Mutational analysis of a minibinder against a Pristionchus ACB domain protein

The surface covered by the binder consisted of two helical stretches and their neighboring loops on an ACB domain-containing protein from Pristionchus. The binder was an 86-residue miniprotein. All structures and outcomes described here came from computational prediction, and none from laboratory measurement.

The target sequence was: MPPQGSSEVVPQQEIVADFTDDQLDRAFAAFAKFTQMLPKDGPVQTPVGEQLETYALYKQATIGPCNTPKPSLMHPILRLMWNAWNKLGNMTKREAKRTYVENFIKRTERNYEKHHKDLPAWMADKKYEGVKTFVKERREDFGITYMHTPQGLKEVSIVGKEIGFEL

The starting binder sequence was: EEETEEEEEEELELIRELFVYYFKYLVNIFIEKFPTDDESRRIVRKIHKEFVKKMKGAKTIEEAEDIFDEILEKLLEFFFFYFPFF

Predicted complex (target, then binder):
């Protein structure tokens, strides 16, 4: 009764693991830059824990394991950011990039599911023109974004839809 | 040796007091910065009471710092704080 070769179900958590180093580097760079460019006063509120994790993964992916001393109590916000980075321990740069990319995909999918009817109107605000231009210039990088589906890995342009981008 | 332990215990109590004072200072800043109604003030007081209670139980400086960081994160979540990073 073994499902011999007939079942090509790919475990969802392994999809990003099949990226070439170049594919992973490009996705990471594009998603990180998009996150950095996104206006901070937007209508979608990201939980503090997710914000801290996103920051921590970025530091881990670019620098590696936390290598700075813990900030003093006079800098309480910097301390929380440091704690999140330090908690990642010896996670490798490649592991951090993969997790960053996976979390970006999940977060954008969740935000789309919750807000898809409002996103086009929200993204019409001129403060998003810079990020829209960046996405247009990097279409291929954002078009390589993968989604977990019941049918397996799908290559989709999630961010375009989720920011009201008209193709 | 005994004086070292007594000295460390005195330092811990001072640090607990500084944490309580500093956290109250931060709470007041957030209340002034954000519009608050009676419900919001009640929730913030509850978070503050949790902080004081946990801090009284801290037995090391490291534990006190962990409590400070933990409860500060809870406060920031209530105000939907957005971290200024990258």
């Amino acid at each position: 009764m073994p499902p011999q070769g007939s079942s090509e179900v790919v475990p969802q958590q392994e999809i990003v693991a099949d990226f070439t180093d170049d594919q992973l580097d490009r996705a990471f760079a594009a998603f990180a830059k998009f996150t950095q460019m996104l206006p901070k006063d937007g209508p979608v509120q990201t939980p503090v824990g997710e914000q801290l994790e996103t920051y921590a993964l970025y530091k881990q992916a670019t620098i590696g394991p936390c290598n700075t001393p813990k900030p003093s109590l006079m800098h309480p916000i910097l301390r929380l950011m440091w704690n999140a980075w330090n908690k990642l321990g010896n996670m490798t740069k490649r592991e951090a990039k993969r997790t960053y990319v996976e979390n970006f995909i999940k977060r954008t999918e969740r935000n789309y599911e919750k807000h898809h009817k409002d996103l086009p109107a929200w993204m019409a605000d001129k403060k998003y023109e810079g990020v829209k231009t960046f996405v247009k210039e990097r279409r291929e990088d954002f078009g390589i974004t993968y989604m977990h589906t019941p049918q397996g890995l799908k290559e989709v342009s999630i961010v375009g839809k989720e920011i009201g981008f008209e193709l | 040796e005994e004086e070292t332990e007594e000295e460390e215990e005195e330092e811990l109590e001072l640090i607990r007091e500084l944490f309580v004072y500093y956290f109250k200072y931060l709470v007041n800043i957030f209340i002034e910065k954000f519009p608050t109604d009676d419900e919001s003030r009640r929730i913030v007081r509850k978070i503050h009471k949790e902080f004081v209670k946990k801090m009284k139980g801290a037995k090391t400086i490291e534990e006190a710092e962990d409590i400070f960081d933990e409860i500060l994160e809870k406060l920031l979540e209530f105000f939907f704080f957005y971290f200024p990073f990258f």

In the starting model, the binder's first helix lay against the target's Leu73 and Pro76. Its third helix ran from the target's Lys70 and Arg79, past Pro76, Ile77 and Leu80, to Val48, and its C-terminal loop reached Gln51 and Tyr55. Each candidate was made from, and compared with, the best design so far, initially this one. Mutations always refer to the binder.

With L72R/E73W/F80Y/F86L applied, binding was predicted to fall sharply. In the binder, Leu72 had rested on the target's Pro76 and Leu80, Glu73 on Val48, Phe80 on Gln45, and Phe86 on Gln36, Tyr55 and Tyr58. The candidate could not be placed reliably. A charged arginine on a nonpolar patch was a plausible cause, although no mutation was isolated.

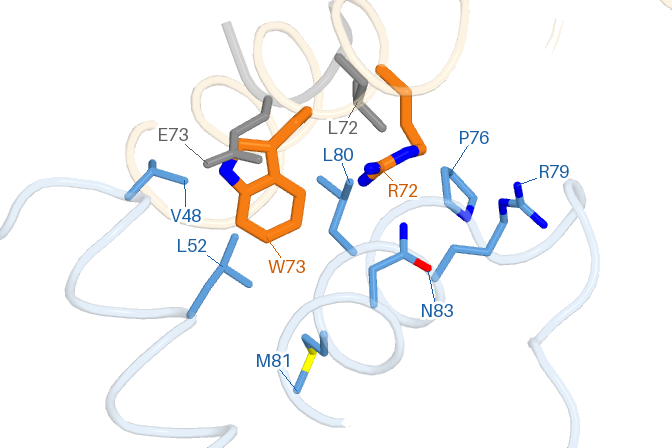
E73W and L72R overlaid on the earlier pose, with old side chains in gray, new ones in orange, and target residues including Val48, Pro76 and Leu80 in blue. In every panel, a dashed line is a polar contact in that particular model; the discussion ignores those that don't recur across predictions.

Candidate E65G/L76R showed a large loss in predicted affinity and gave no dependable complex. The binder's Glu65 had formed a salt bridge with the target's Arg79, while its Leu76 had touched the target's Ile77. Glycine could not keep that bridge and tends to weaken helices, and arginine brought charge to a hydrophobic contact, so either may have contributed.

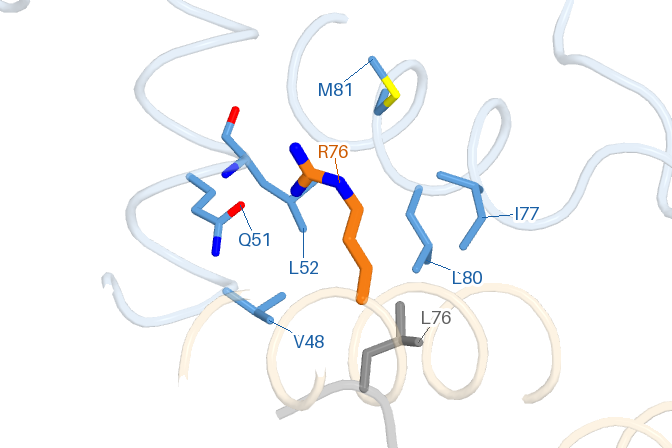
L76R overlaid on the earlier pose, with the target's Val48, Ile77 and Leu80.

After L72Y/E77M/F83L/P84L, the modelled interface was much less stable, and its geometry was uncertain. The binder's Glu77 had hydrogen-bonded to the backbone of the target's Val48, an interaction methionine was ill suited to keep. The binder's Phe83 had nestled among the target's Val48, Gln51, Leu52, Ile77, Leu80 and Met81, whereas Pro84 only grazed Met81. These changes could not be separated from the effect of a bulkier, more polar residue at binder position 72.

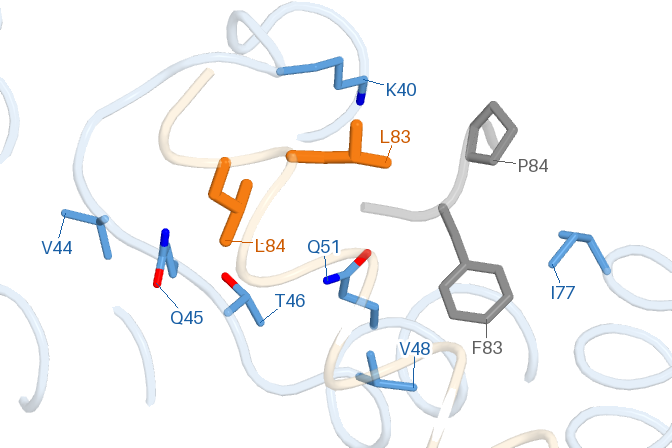
F83L and P84L overlaid on the earlier pose, with the target's Val48, Gln51 and Ile77.

When E77D/F80N was applied, predicted binding rose greatly. The binder's Asp77 kept the contact and backbone hydrogen bond with the target's Val48, and its Asn80 lay against Gln45 as phenylalanine had. The binder's Tyr82 gained a hydrogen bond to the backbone of the target's Thr46, while Phe85 and Phe86 left Gln51 and Tyr55, respectively. A shorter acid and an amide may have suited this partly polar edge, but the similar contacts did not explain so large a gain. Both mutations were carried forward.

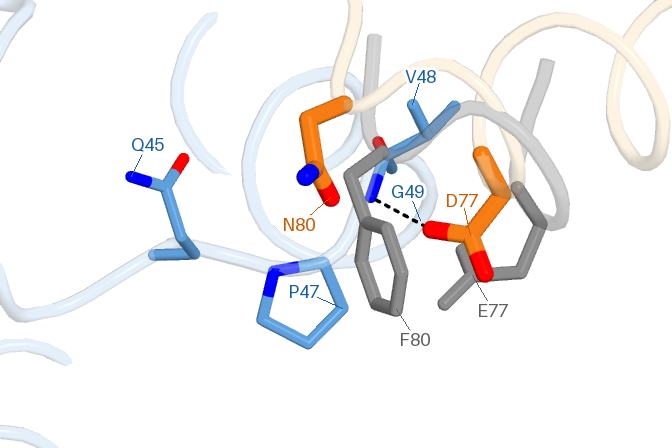
E77D and F80N beside the target's Gln45, Pro47 and Val48.

For D77F/N80I/F83Y/F85T, the prediction was a steep loss in affinity, with no trustworthy placement. Phenylalanine at binder position 77 could not reproduce the hydrogen bond to the target's Val48, isoleucine put a nonpolar group beside the target's Gln45, and tyrosine brought a hydroxyl to the largely hydrophobic site of the binder's Phe83. The binder's Phe85 had held no steady contact, making the other mutations likelier explanations.

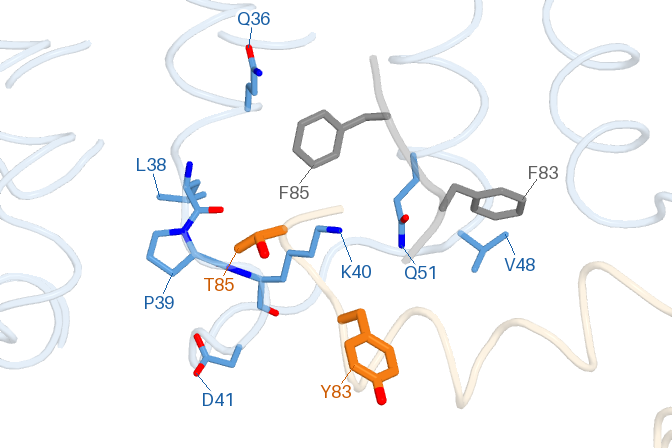
F83Y and F85T overlaid on the earlier pose, with the target's Lys40, Val48 and Gln51.

The interface after Y82V was predicted to be more stable. In the binder's loop, Tyr82 had touched the target's Gln51 and hydrogen-bonded to the backbone of Thr46; valine gave up both and leaned on the target's Lys40. A small hydrophobic group may have fitted the lysine's aliphatic stem well, and the hydrogen bond was evidently dispensable. Y82V joined the best design so far.

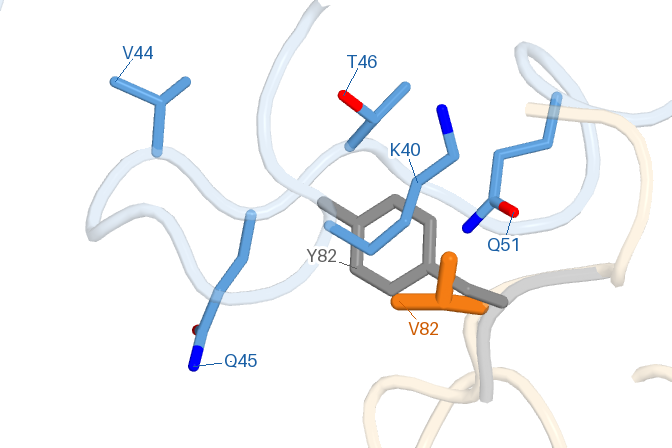
Y82V with the target's Lys40, Thr46 and Gln51.

Introducing D69N lowered predicted binding. On the binder's third helix, Asp69 had made a salt bridge with the target's Arg79, a hydrogen bond with Asn83 and contact with Leu80. Asparagine kept only the Leu80 contact, and the hydrogen bond from the binder's Tyr22 shifted from the backbone of the target's Leu73 to that of Met74. Because the two side chains are almost the same size, the result pointed to the negative charge.

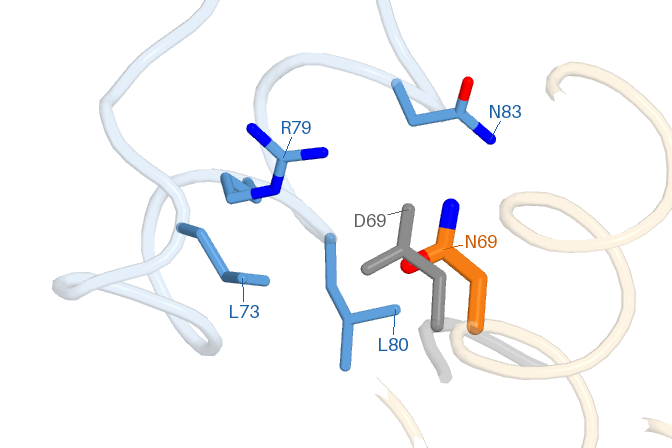
D69N with the target's Arg79, Leu80 and Asn83.

Candidate L72F/F81Y showed essentially no change in predicted affinity. The binder's Phe72 reached the target's Ile77 as well as Pro76 and Leu80, and its Tyr81 preserved the Ile77 contact and the backbone hydrogen bond to Gln51. Meanwhile, the binder's Glu73 gained the target's Leu80, but Leu76 lost Ile77 and Asp69 fitted less closely against Arg79 and Leu80. Gains and losses may have canceled, and neither mutation was retained.

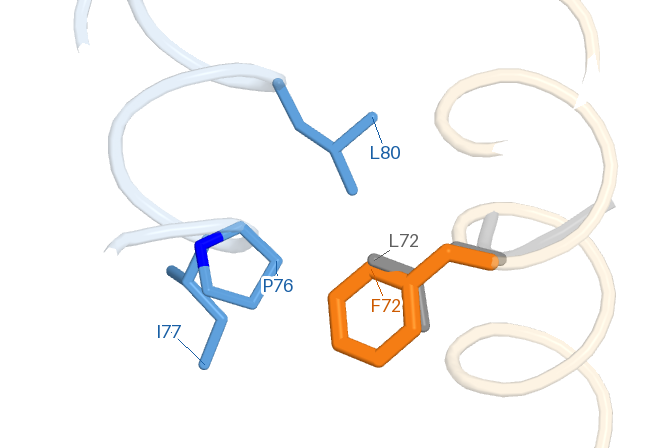
L72F with the target's Pro76, Ile77 and Leu80.

After F19V/F68Y, the modelled interface was less stable. Both binder phenylalanines had pressed against the target's Leu73. Tyr68 still did, but Val19 scarcely reached it, and the binder's Tyr22 lost its hydrogen bond to that residue's backbone. Poorer coverage of the leucine was a reasonable explanation, though the added hydroxyl could also have mattered.

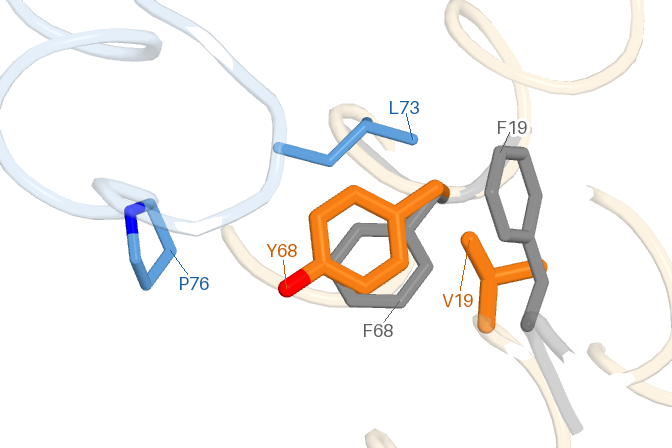
F68Y and F19V with the target's Leu73 and Pro76.

With D69T/L72I, binding was expected to drop markedly. The binder's Thr69 touched the target's Leu80 but no longer engaged Arg79 or Asn83, echoing D69N. Its Ile72 kept the contacts with Pro76 and Leu80, while its Tyr22 again lost the hydrogen bond to the target's Leu73. Beyond the missing charge, placing two β-branched residues in a helix may have added a cost.

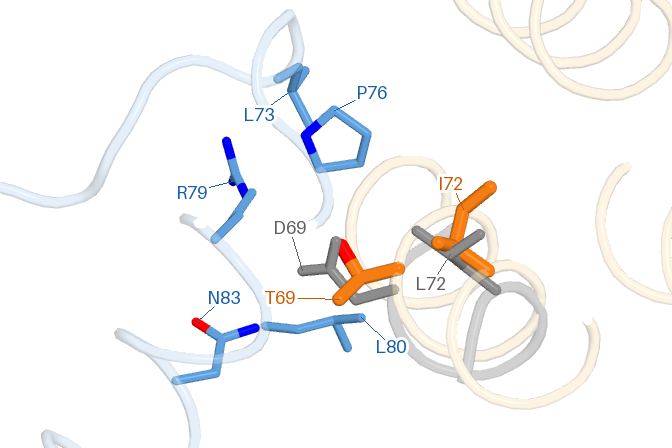
D69T and L72I with the target's Pro76, Arg79 and Leu80.

Candidate E65W/D69Y/D77V/F86T had far lower predicted affinity, and no credible arrangement emerged. It removed both binder acids paired with the target's Arg79, along with the carboxylate bonded to the backbone of Val48. It also shortened the binder's Phe86, which had lain against the target's Gln51, Thr54 and Tyr55. Losing several polar anchors together probably contributed.

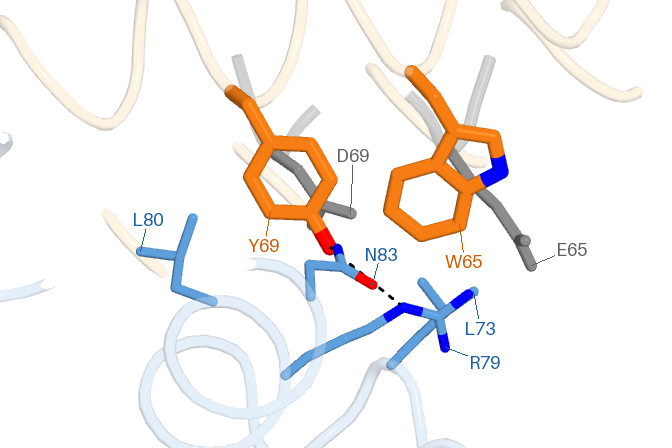
D69Y and E65W with the target's Leu73, Arg79 and Asn83.

The interface after L72V/L76T/D77N/F86L was predicted to be far less stable. The binder's Val72 still met the target's Pro76 and Leu80, but Thr76 moved from Ile77 to Val48, and Leu86 shifted to Gln36 and Tyr58. The binder's Asn77 touched the target's Val48 without the backbone hydrogen bond. Since Val48 lay at the start of a helix, where exposed amide groups favor an acidic partner, the lost charge may have mattered, as may the smaller side chains.

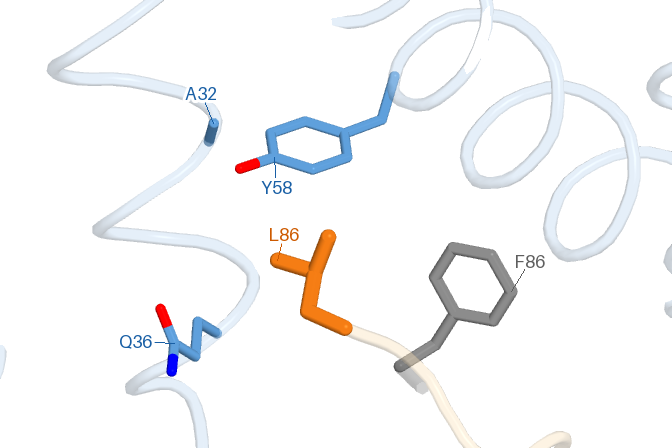
F86L with the target's Ala32, Gln36 and Tyr58, the old binder overlaid on the new pose.

Applying F19I/Y22F/L72F/F86Q raised predicted binding. The binder's Ile19 maintained contact with the target's Leu73, and its Phe22 traded the hydrogen bond to that residue for contact with Met74. Its Phe72 spanned the target's Pro76, Ile77 and Leu80, while Phe68 gained Pro76 and Glu73 gained Leu80. Broader hydrophobic coverage may have outweighed the loss of the binder's Glu65 salt bridge and the lack of a steady partner for Gln86. No single mutation could be credited, and all four were carried forward.

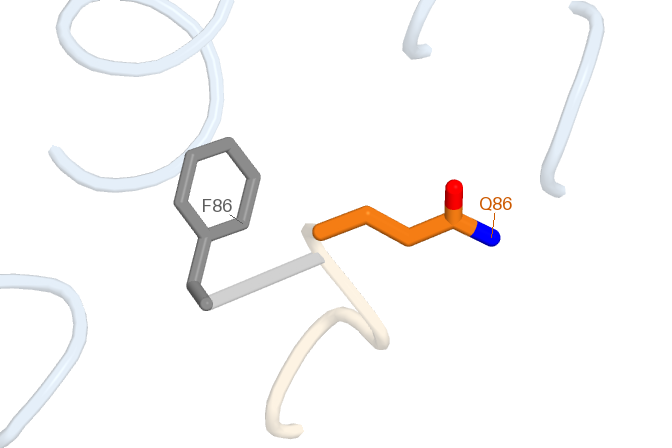
F86Q, with the old binder overlaid on the new pose and no target residue near enough to be drawn.

The F68E candidate showed a large loss in predicted affinity and could not be positioned with any certainty. The binder's Phe68 had covered the target's Leu73 and Pro76, neither of which could compensate for a buried carboxylate. This single mutation suggested that the third helix needed a hydrophobic group here.

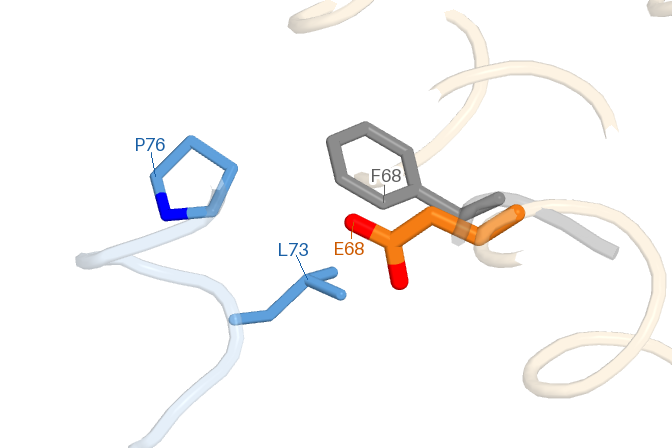
F68E overlaid on the earlier pose, with the target's Leu73 and Pro76.

After D66Q/D69M/F72W/F83W, the modelled interface was much less stable, leaving the binding geometry unresolved. The binder's Asp66 and Asp69 had formed salt bridges with the target's Lys70 and Arg79, respectively, and both charges were removed. Tryptophans may also have crowded the hydrophobic sites of the binder's Phe72 and Phe83, but the effects were inseparable.

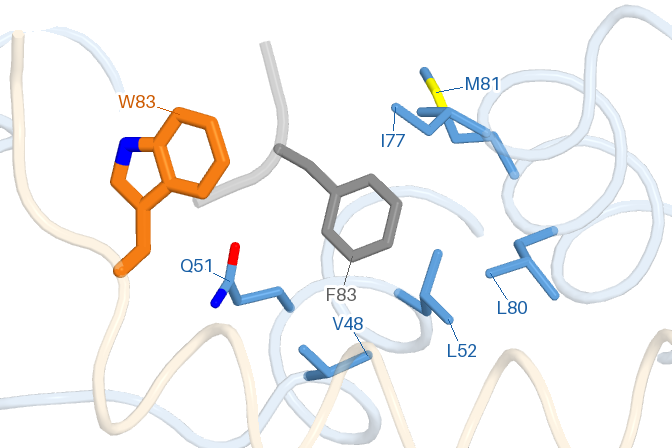
F83W overlaid on the earlier pose, with the target's Val48, Leu52, Ile77 and Met81.

With F72I applied, predicted binding went down. The binder's Phe72 had bridged the target's Pro76, Ile77 and Leu80, whereas isoleucine reached only Pro76. The binder's Leu76 regained the target's Ile77, apparently without compensating. The shorter, branched side chain probably covered too little of the patch.

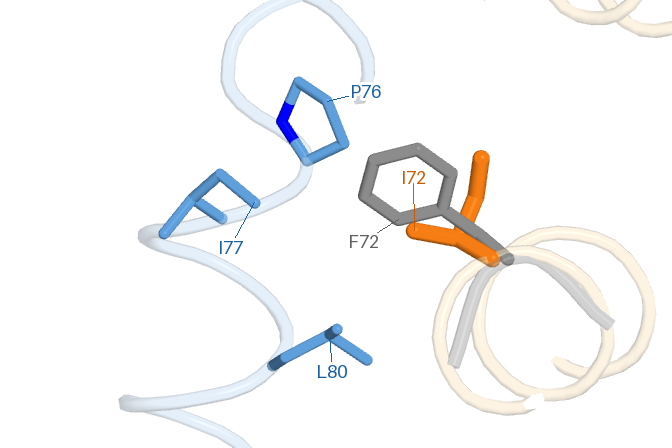
F72I with the target's Pro76, Ile77 and Leu80.

Candidate F83I left predicted affinity about the same and was not retained. The binder's Ile83 kept the target's Val48, Gln51, Leu52 and Met81, including the backbone hydrogen bond to Gln51, but lost Ile77. The binder's Leu76 gained Val48, and its Phe85 lost Met81. The site thus appeared to accept a nonaromatic hydrophobe, so the earlier result with F83L could not simply be blamed on the missing ring.

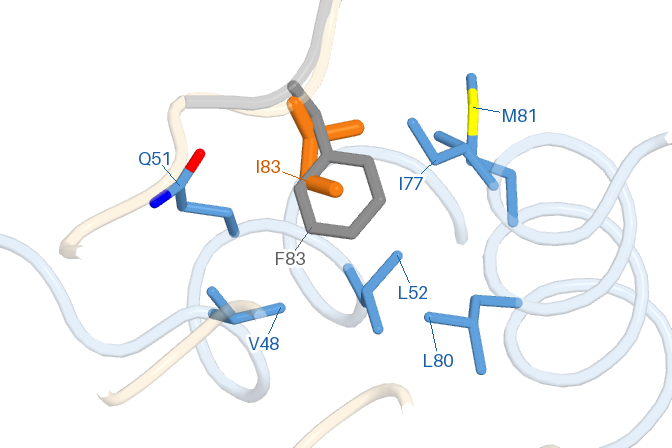
F83I with the target's Val48, Gln51, Leu52 and Met81.

The best design overall carried F19I/Y22F/L72F/E77D/F80N/Y82V/F86Q. Its interface was modelled with confidence, and its predicted binding was far stronger than that of the starting design.

Its sequence was: EEETEEEEEEELELIRELIVYFFKYLVNIFIEKFPTDDESRRIVRKIHKEFVKKMKGAKTIEEAEDIFDEIFEKLLDFFNFVFPFQ

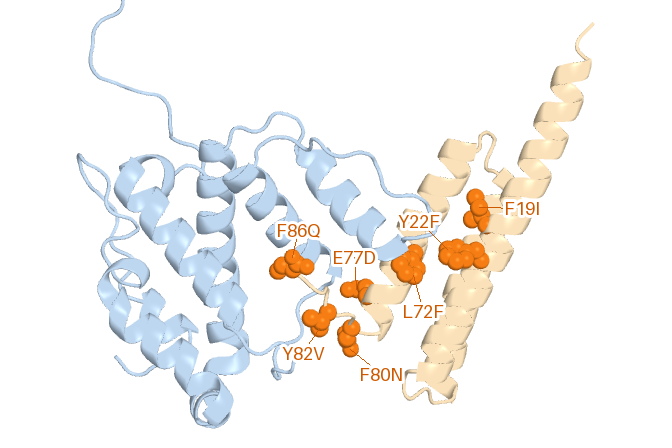
The final complex, with the target in pale blue, the binder in pale orange and side chains differing from the start as orange spheres.

Taken together, the predictions favored a hydrophobic center with acids on either side. In the binder, this meant phenylalanine at 68 over the target's Leu73 and Pro76, phenylalanine rather than isoleucine at 72 across Pro76, Ile77 and Leu80, and phenylalanine or isoleucine at 83 among Val48, Leu52 and Met81. On the flanks, they favored the binder's Asp69 against the target's Arg79 and Asn83, and its Asp77 at the backbone of Val48, although Asp77 was only ever introduced together with Asn80. Valine was preferred to tyrosine at binder position 82, beside the target's Lys40, and Ile19 and Phe22 accompanied a predicted gain at the target's Leu73 and Met74. Steady contact from binder position 86 appeared unnecessary.

The clearest changes to avoid, on these predictions, were an acid at binder position 68, loss of the charge at 69, and isoleucine in place of Phe72. Arginine at binder positions 72 or 76, a neutral residue at 77, valine at 19, and tryptophan at 72 or 83 were also disfavored, but only in combination with other mutations.